Researcher: The target is a DUF2190 domain-containing protein from Alphaproteobacteria: MSTLGTIKNFTSAGAIAPYRIVAAGASDGIVKQATAANDKLLGCTGIGRVDTADKRIDVCLDGPQKIEFGGDVEFGDPLTSDADGRAVVAEPAAGANARVVGTALESGGLGVIGDVHIVPSTLQG

The starting minibinder is: MSAEEAKQMAEAAETPAEAMNKMNNMIEQHAKATGQTGEQAVDEFKEEVDAFLDVVDEKMKEMEQ

Predicted starting complex, target first:
């Protein structure tokens, strides 16, 4: 078990801030900062950042990592992306699907650098 | 923390993910203690983070072989 948690290197489609959720970009190997719950959520940047497109960025794809919270989050909540790539509670309407980047491992409010078990999935309301 | 200390932290980790978790914990503790955002804390330690990530990238390249 020498590689607990997976980190992969990708090419940026634009600026991506630290502690933000990362989504698939327009083509293979391209990623962007997530801007919506329905983006194809892959993981997060952790301490990594890029200021422009066409830069290499390490993305944490799996395991316990830190993501900035975009609102009130409770331990155990399923998390998705807000417009700024921050983690917010996924609350799909009945019968709707939400993309989930992972599960909250701590409670906190707006701006907290929160512990998240990254397990990309889909939640149905 | 210095750039050399950041490199040593990354080198001591068994995997890239372990290294990232150690640095994440240090940055998060600093941000909490000072009232900074995570981005502000990473910016404060930019030289150290850059040096750290260079080692992480080397570990990732070694694992791909």
């Amino acid at each position: 078990m020498s590689t607990l948690g997976t980190i992969k290197n990708f090419t940026s489609a634009g600026a991506i801030a630290p502690y933000r959720i990362v989504a698939a970009g327009a083509s293979d190997g391209i990623v962007k900062q997530a801007t919506a719950a329905n983006d194809k959520l892959l993981g997060c940047t952790g301490i990594g950042r890029v200021d422009t497109a066409d830069k290499r960025i390490d993305v944490c794809l799996d395991g316990p990592q830190k993501i900035e919270f975009g609102g009130d989050v409770e331990f155990g909540d399923p998390l998705t992306s807000d417009a700024d790539g921050r983690a917010v509670v996924a609350e799909p309407a009945a019968g709707a699907n939400a993309r989930v980047v992972g599960t909250a491992l701590e409670s906190g409010g707006l701006g907290v650098i929160g512990d998240v078990h990254i397990v990309p999935s889909t939640l149905q309301g | 923390m210095s750039a050399e200390e950041a490199k040593q932290m990354a080198e001591a980790a068994e995997t890239p993910a372990e290294a990232m978790n150690k640095m994440n914990n240090m940055i998060e503790q600093h941000a909490k203690a000072t009232g900074q955002t995570g981005e502000q804390a990473v910016d404060e330690f930019k030289e150290e983070v850059d040096a750290f990530l260079d080692v992480v990238d080397e570990k990732m390249k070694e694992m791909e072989q």

Modeller: Every structure and binding outcome here is predicted from a modelled interface, not measured.

Researcher: Binder E14, in a loop, and P16, in helix 2, graze target S2 and I7 respectively; binder D57, in helix 4, lies near the similarly negative target D58. With E14L, P16V and D57Y, is binding tightened or loosened?

Modeller: Loosened, by the look of the prediction. The mutant has no reliable placement, so contacts cannot explain why. The starting design remains the current lead.

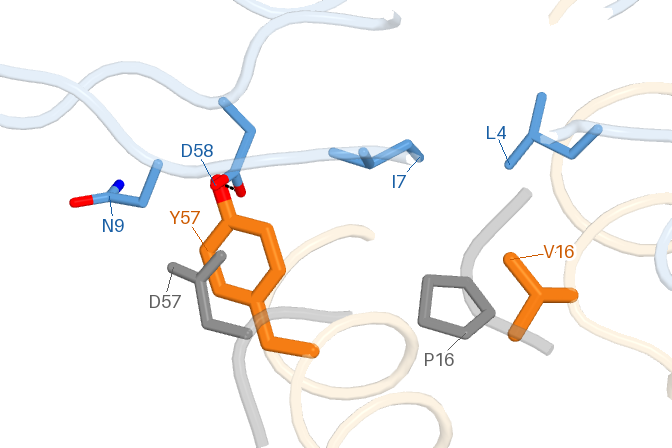
D57Y and P16V near target L4, I7, N9 and D58, with old side chains gray, new ones orange and target residues blue. Each close-up shows one of several predicted models, with close polar atoms joined by dashes; the discussion ignores those that don't recur across predictions.

Researcher: Binder A17 rests on target G5, V42 in helix 3 on target P18, Y19 and I47, and L53 on target I47. What would you expect from A17L, V42R and L53P?

Modeller: Probably weaker binding, with no dependable pose. Proline may disrupt helix 4, though its effect is not isolated.

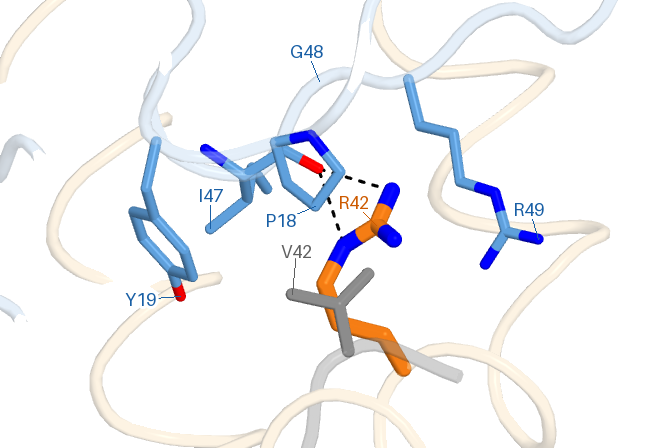
V42R beside target P18, Y19, I47 and R49.

Researcher: Binder N24 hydrogen-bonds to target Q65 and touches target K66; binder A17 and V42 sit as before. Briefly: A17E, N24E, V42F and binding?

Modeller: Greatly impaired, in the prediction, and the docking is uncertain. Losing the asparagine's hydrogen-bond donor could matter, as could crowding from either other edit.

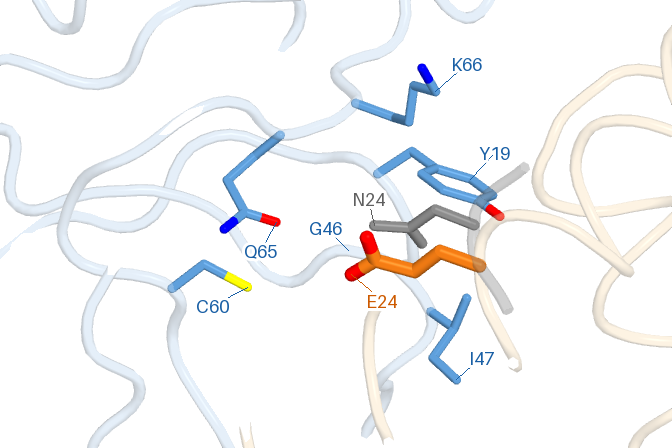
N24E among target Y19, Q65 and K66.

Researcher: Binder M20 lies against target I7 and I47, while T37 in a loop skims target I113 and V56 skims target D58. Do M20F, T37L and V56K improve binding?

Modeller: No, predicted binding is far worse, without a trustworthy pose. A rigid ring may fit poorly where flexible methionine sits, but any of the three could be responsible.

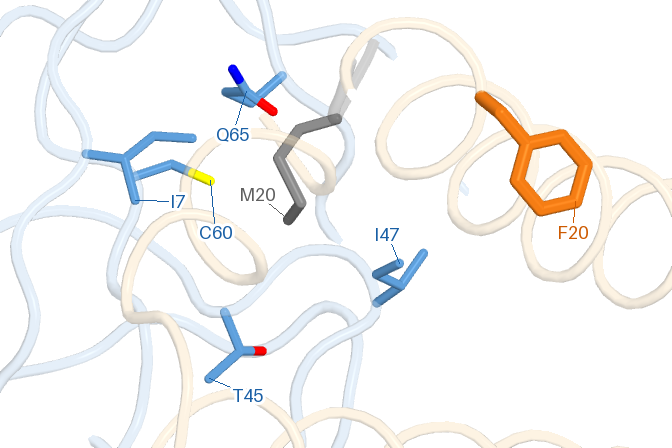
M20F, laid onto the earlier design's pose, near target I7, I47 and C60.

Researcher: Binder N25 brushes target K66, E39 touches target P18 and forms a salt bridge with target R49, and D57 neighbours target D58. Would N25E, E39N and D57I leave binding unaffected?

Modeller: No, it is expected to drop. The placement is unresolved, though losing the charge that pairs with target R49 is a plausible cost.

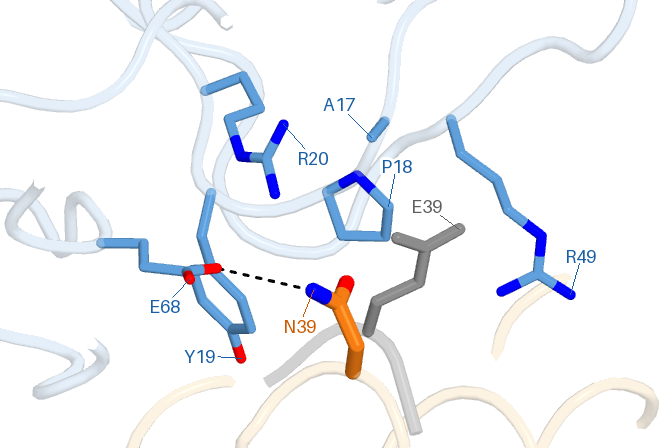
E39N near target P18, R20 and R49.

Researcher: Binder E28, in helix 2, only just reaches target K66 and I113. With E28D, is binding tightened or loosened?

Modeller: Seemingly neither, as modelled. The shorter acid settles against target K66 in a salt bridge, but that brings no evident benefit, and the edit is not kept.

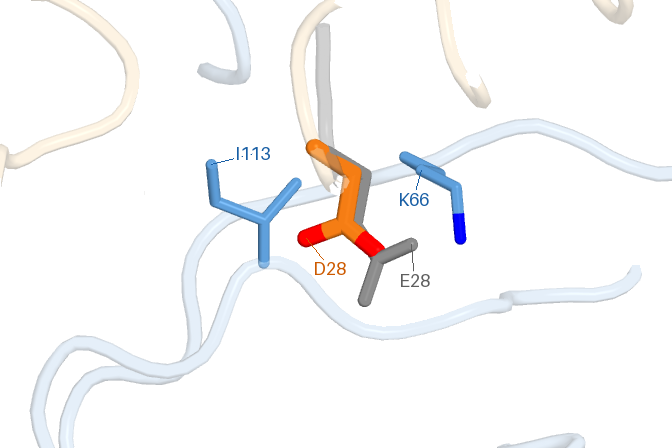
E28D beside target K66 and I113.

Researcher: Binder I27 leans on target Y19, M20 on target I7 and I47, and E14 grazes target S2. What should E14T, M20W and I27H do to binding?

Modeller: Probably weaken it, the prediction says, with no clear bound arrangement. Tryptophan may be too bulky, or histidine too polar to replace isoleucine against the tyrosine ring.

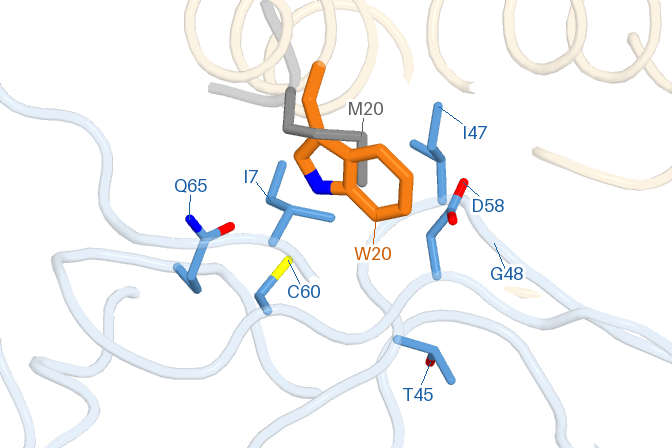
M20W among target I7, T45, I47 and C60.

Researcher: Binder M20 and L53 both contact target I47, with M20 also covering target I7. Briefly: M20R, L53A and binding?

Modeller: A predicted impairment, and no settled pose. Putting a charge on this hydrophobic patch while trimming the leucine probably undermines the packing.

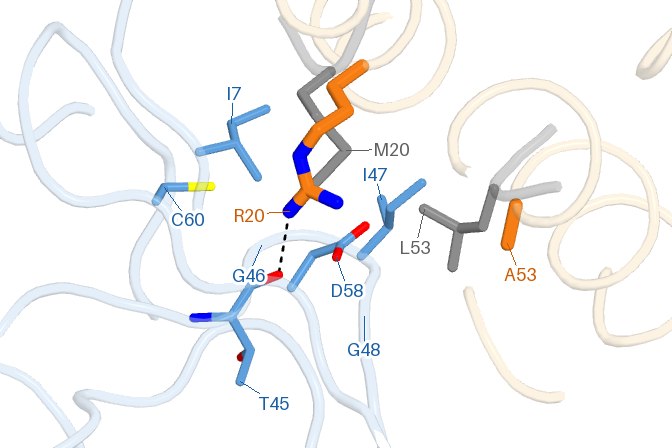
M20R and L53A around target I7, I47 and D58.

Researcher: Binder F52, in helix 4, presses against target I47. Does F52A improve binding?

Modeller: Yes, the predicted gain is large, and this becomes the current lead. Alanine hardly reaches target I47, but binder M20 now meets target G46, N21 hydrogen-bonds to the backbone of target P64, and N24 rests on target Y19. Binder V42 loses target Y19 and I47. I infer that removing the bulky ring lets helix 2 seat more closely.

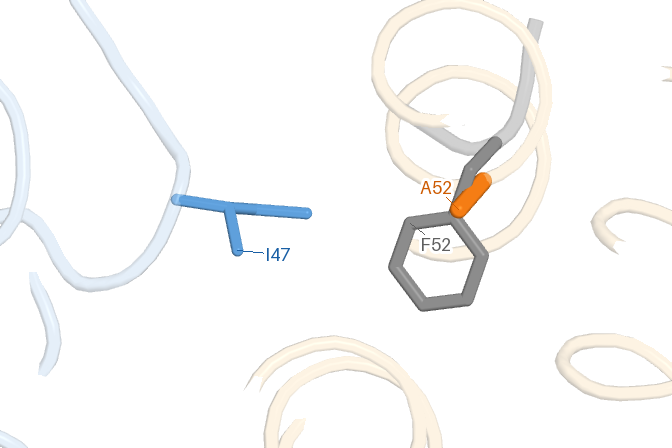
F52A beside target I47.

Researcher: Binder M23, in helix 2, also touches target I47. Is it true that M23G would leave binding unaffected?

Modeller: Yes, essentially, as computed, and it is not kept. Glycine only skims target Y19 and I47, but binder N24 gains a hydrogen bond to the backbone of target I47, and L53 reaches target G48. Those gains may offset the lost packing.

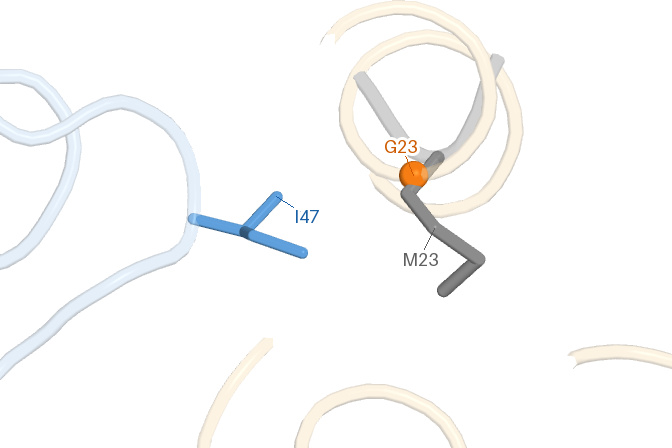
M23G beside target I47.

Researcher: Binder N21 bonds to the backbone of target P64, E28 now pairs with target K66 near target E106, and V42 touches target P18. With N21T, E28M and V42M, is binding tightened or loosened?

Modeller: Much loosened, judging by the prediction, which offers no reliable pose. Methionine cannot keep the salt bridge, and threonine may not reach the backbone, but their effects cannot be separated.

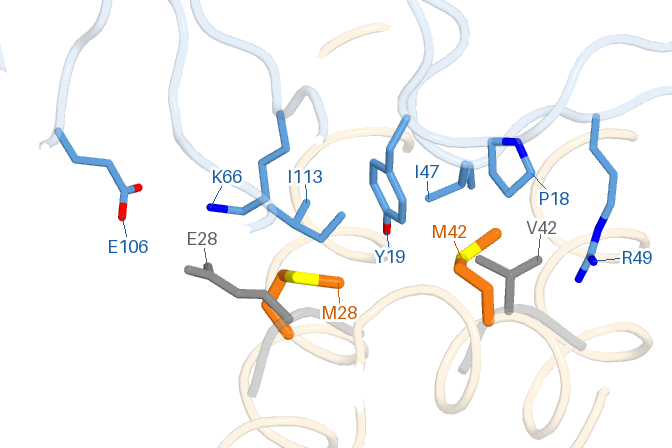
V42M and E28M near target P18, R49, K66 and E106.

Researcher: In helix 4, binder K46 has no lasting target contact, and D57 sits near target D58. What would you expect from K46D and D57E?

Modeller: Stronger predicted binding, so both join the current lead. Binder D46 forms a salt bridge and a backbone hydrogen bond with target R49, which leaves binder E39 and D43 and touches binder V42. Binder E57 contacts target D58 despite their like charges. Swapping a positive charge for a negative one near the arginine plausibly helps, though neither edit is isolated.

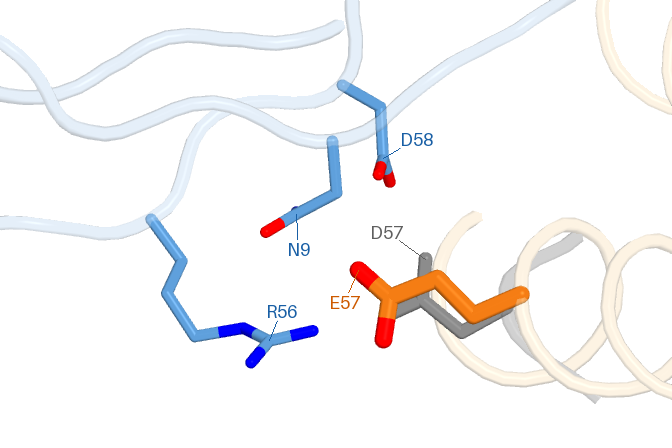
D57E near target N9, R56 and D58.

Researcher: Binder E28 pairs with target K66, while binder Q29 makes no persistent contact. Briefly: E28D, Q29A and binding?

Modeller: No appreciable predicted effect, so neither is kept. Binder D28 preserves the salt bridge and A29 stays off the interface, which probably explains it.

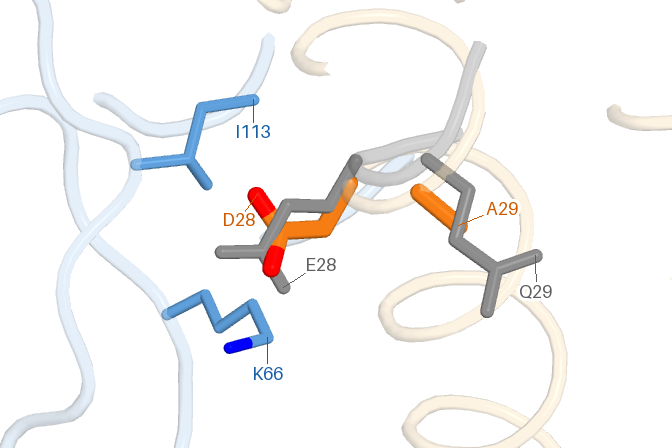
E28D and Q29A with target K66 and I113.

Researcher: Binder E11, in helix 1, has no regular target partner; T15, in a loop, hydrogen-bonds to the backbone of target T3; D46 holds target R49. Do E11K, T15S and D46K improve binding?

Modeller: No, they worsen predicted binding. Binder K11 and K46 make no stable target contact, and S15 merely grazes target T3. Target R49 returns to binder E39 and D43, losing binder V42, V49 and a salt bridge with D50. This fits a preference for acid at binder position 46, although the lost loop bond may also count.

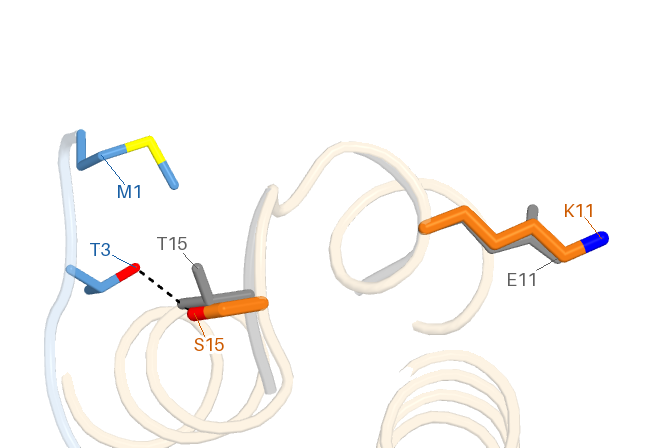
T15S and E11K with target M1 and T3.

Researcher: Binder A3, in helix 1, is off the interface, and E28 still pairs with target K66. Would A3V and E28D leave binding unaffected?

Modeller: Yes, essentially unchanged in the prediction, so the current lead stands. Valine finds no target partner, and aspartate seems to do the same job as glutamate.

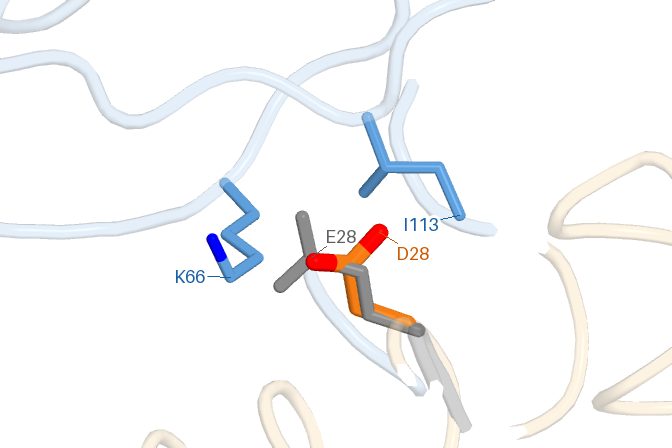
E28D near target K66 and I113.

Researcher: Binder M26, in helix 2, lacks a consistent target contact, as does E11; E28 bridges to target K66 near the acidic target E106. With E11K, M26F and E28D, is binding tightened or loosened?

Modeller: Tightened, by the look of the model, and all three enter the current lead. Binder D28 keeps the bridge, L53 gains target G48, and D46 loses its backbone hydrogen bond with target R49. Neither binder K11 nor F26 engages the target, so the contacts leave the gain largely unexplained. Since E28D is neutral elsewhere, phenylalanine may be adjusting the binder's own packing, but K11 or the combination could matter too.

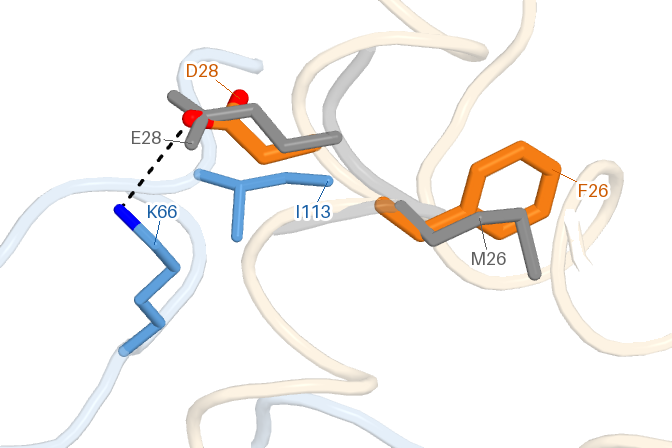
E28D and M26F with target K66 and I113.

Researcher: Binder M23 touches target I47, G38 in helix 3 brushes target Y19 and I113, and E57 meets target D58. What should M23Y, G38F and E57H do to binding?

Modeller: I would expect them to weaken it sharply. No convincing pose emerges; the added rings may crowd the interface, though no single edit can be blamed.

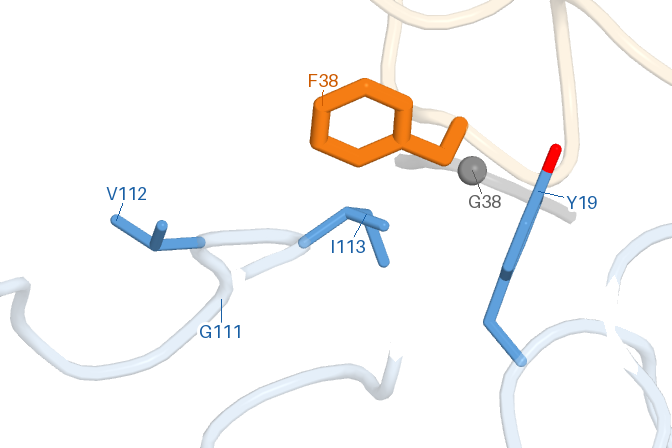
G38F near target Y19, G111, V112 and I113.

Researcher: Binder M60, in helix 4, lies across target I7, K8 and D58. Briefly: M60P and binding?

Modeller: Impaired, as modelled. Proline loses those contacts and may distort the helix. Binder A17 gains target L4 and V56 gains target I7, apparently without making up the loss.

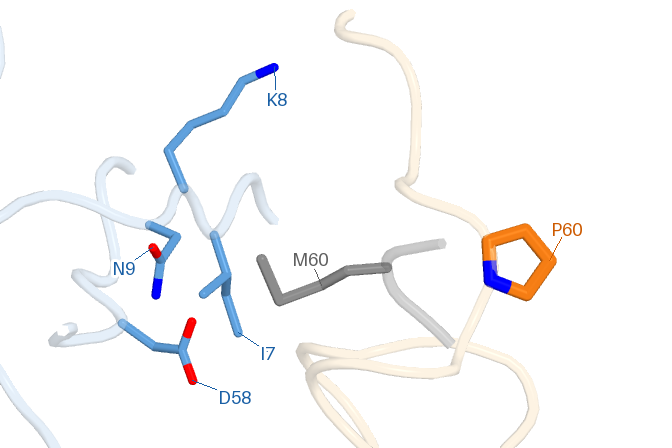
M60P near target I7, K8, N9 and D58.

Researcher: Which design is best overall?

Modeller: The one carrying E11K, M26F, E28D, K46D, F52A and D57E, with a confidently modelled interface and far better predicted binding than the start: MSAEEAKQMAKAAETPAEAMNKMNNFIDQHAKATGQTGEQAVDEFDEEVDAALDVVEEKMKEMEQ

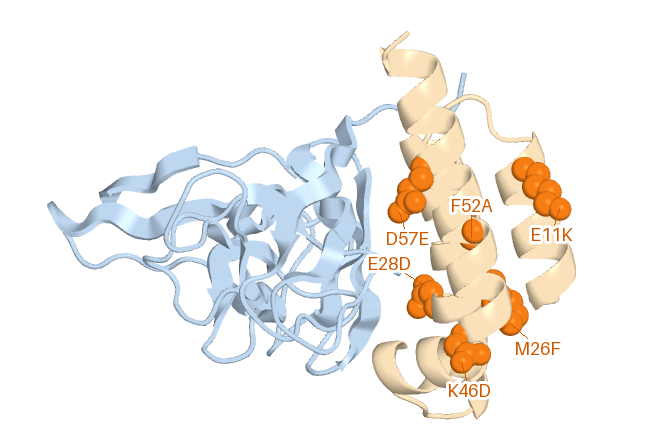
The final complex, with the target pale blue, the binder pale orange and side chains that differ from the start as orange spheres.

Researcher: What does this target want from a binder?

Modeller: The predictions favor hydrophobic side chains of moderate size: binder M20, V49 and L53 around target I47, M20 and M60 on target I7, I27 on target Y19, and V42 on target P18. Small alanine at binder position 52 gives the clearest single gain, while position 23 tolerates losing its side chain.

Around that core, they favor hydrogen bonds from binder T15, N21 and N24, either acid at position 28 for target K66, and acids at 46 and 50 near target R49. They disfavor proline in helix 4 and, less certainly because those edits come in groups, aromatic or charged residues at binder position 20 and larger side chains at 17, 38 and 42.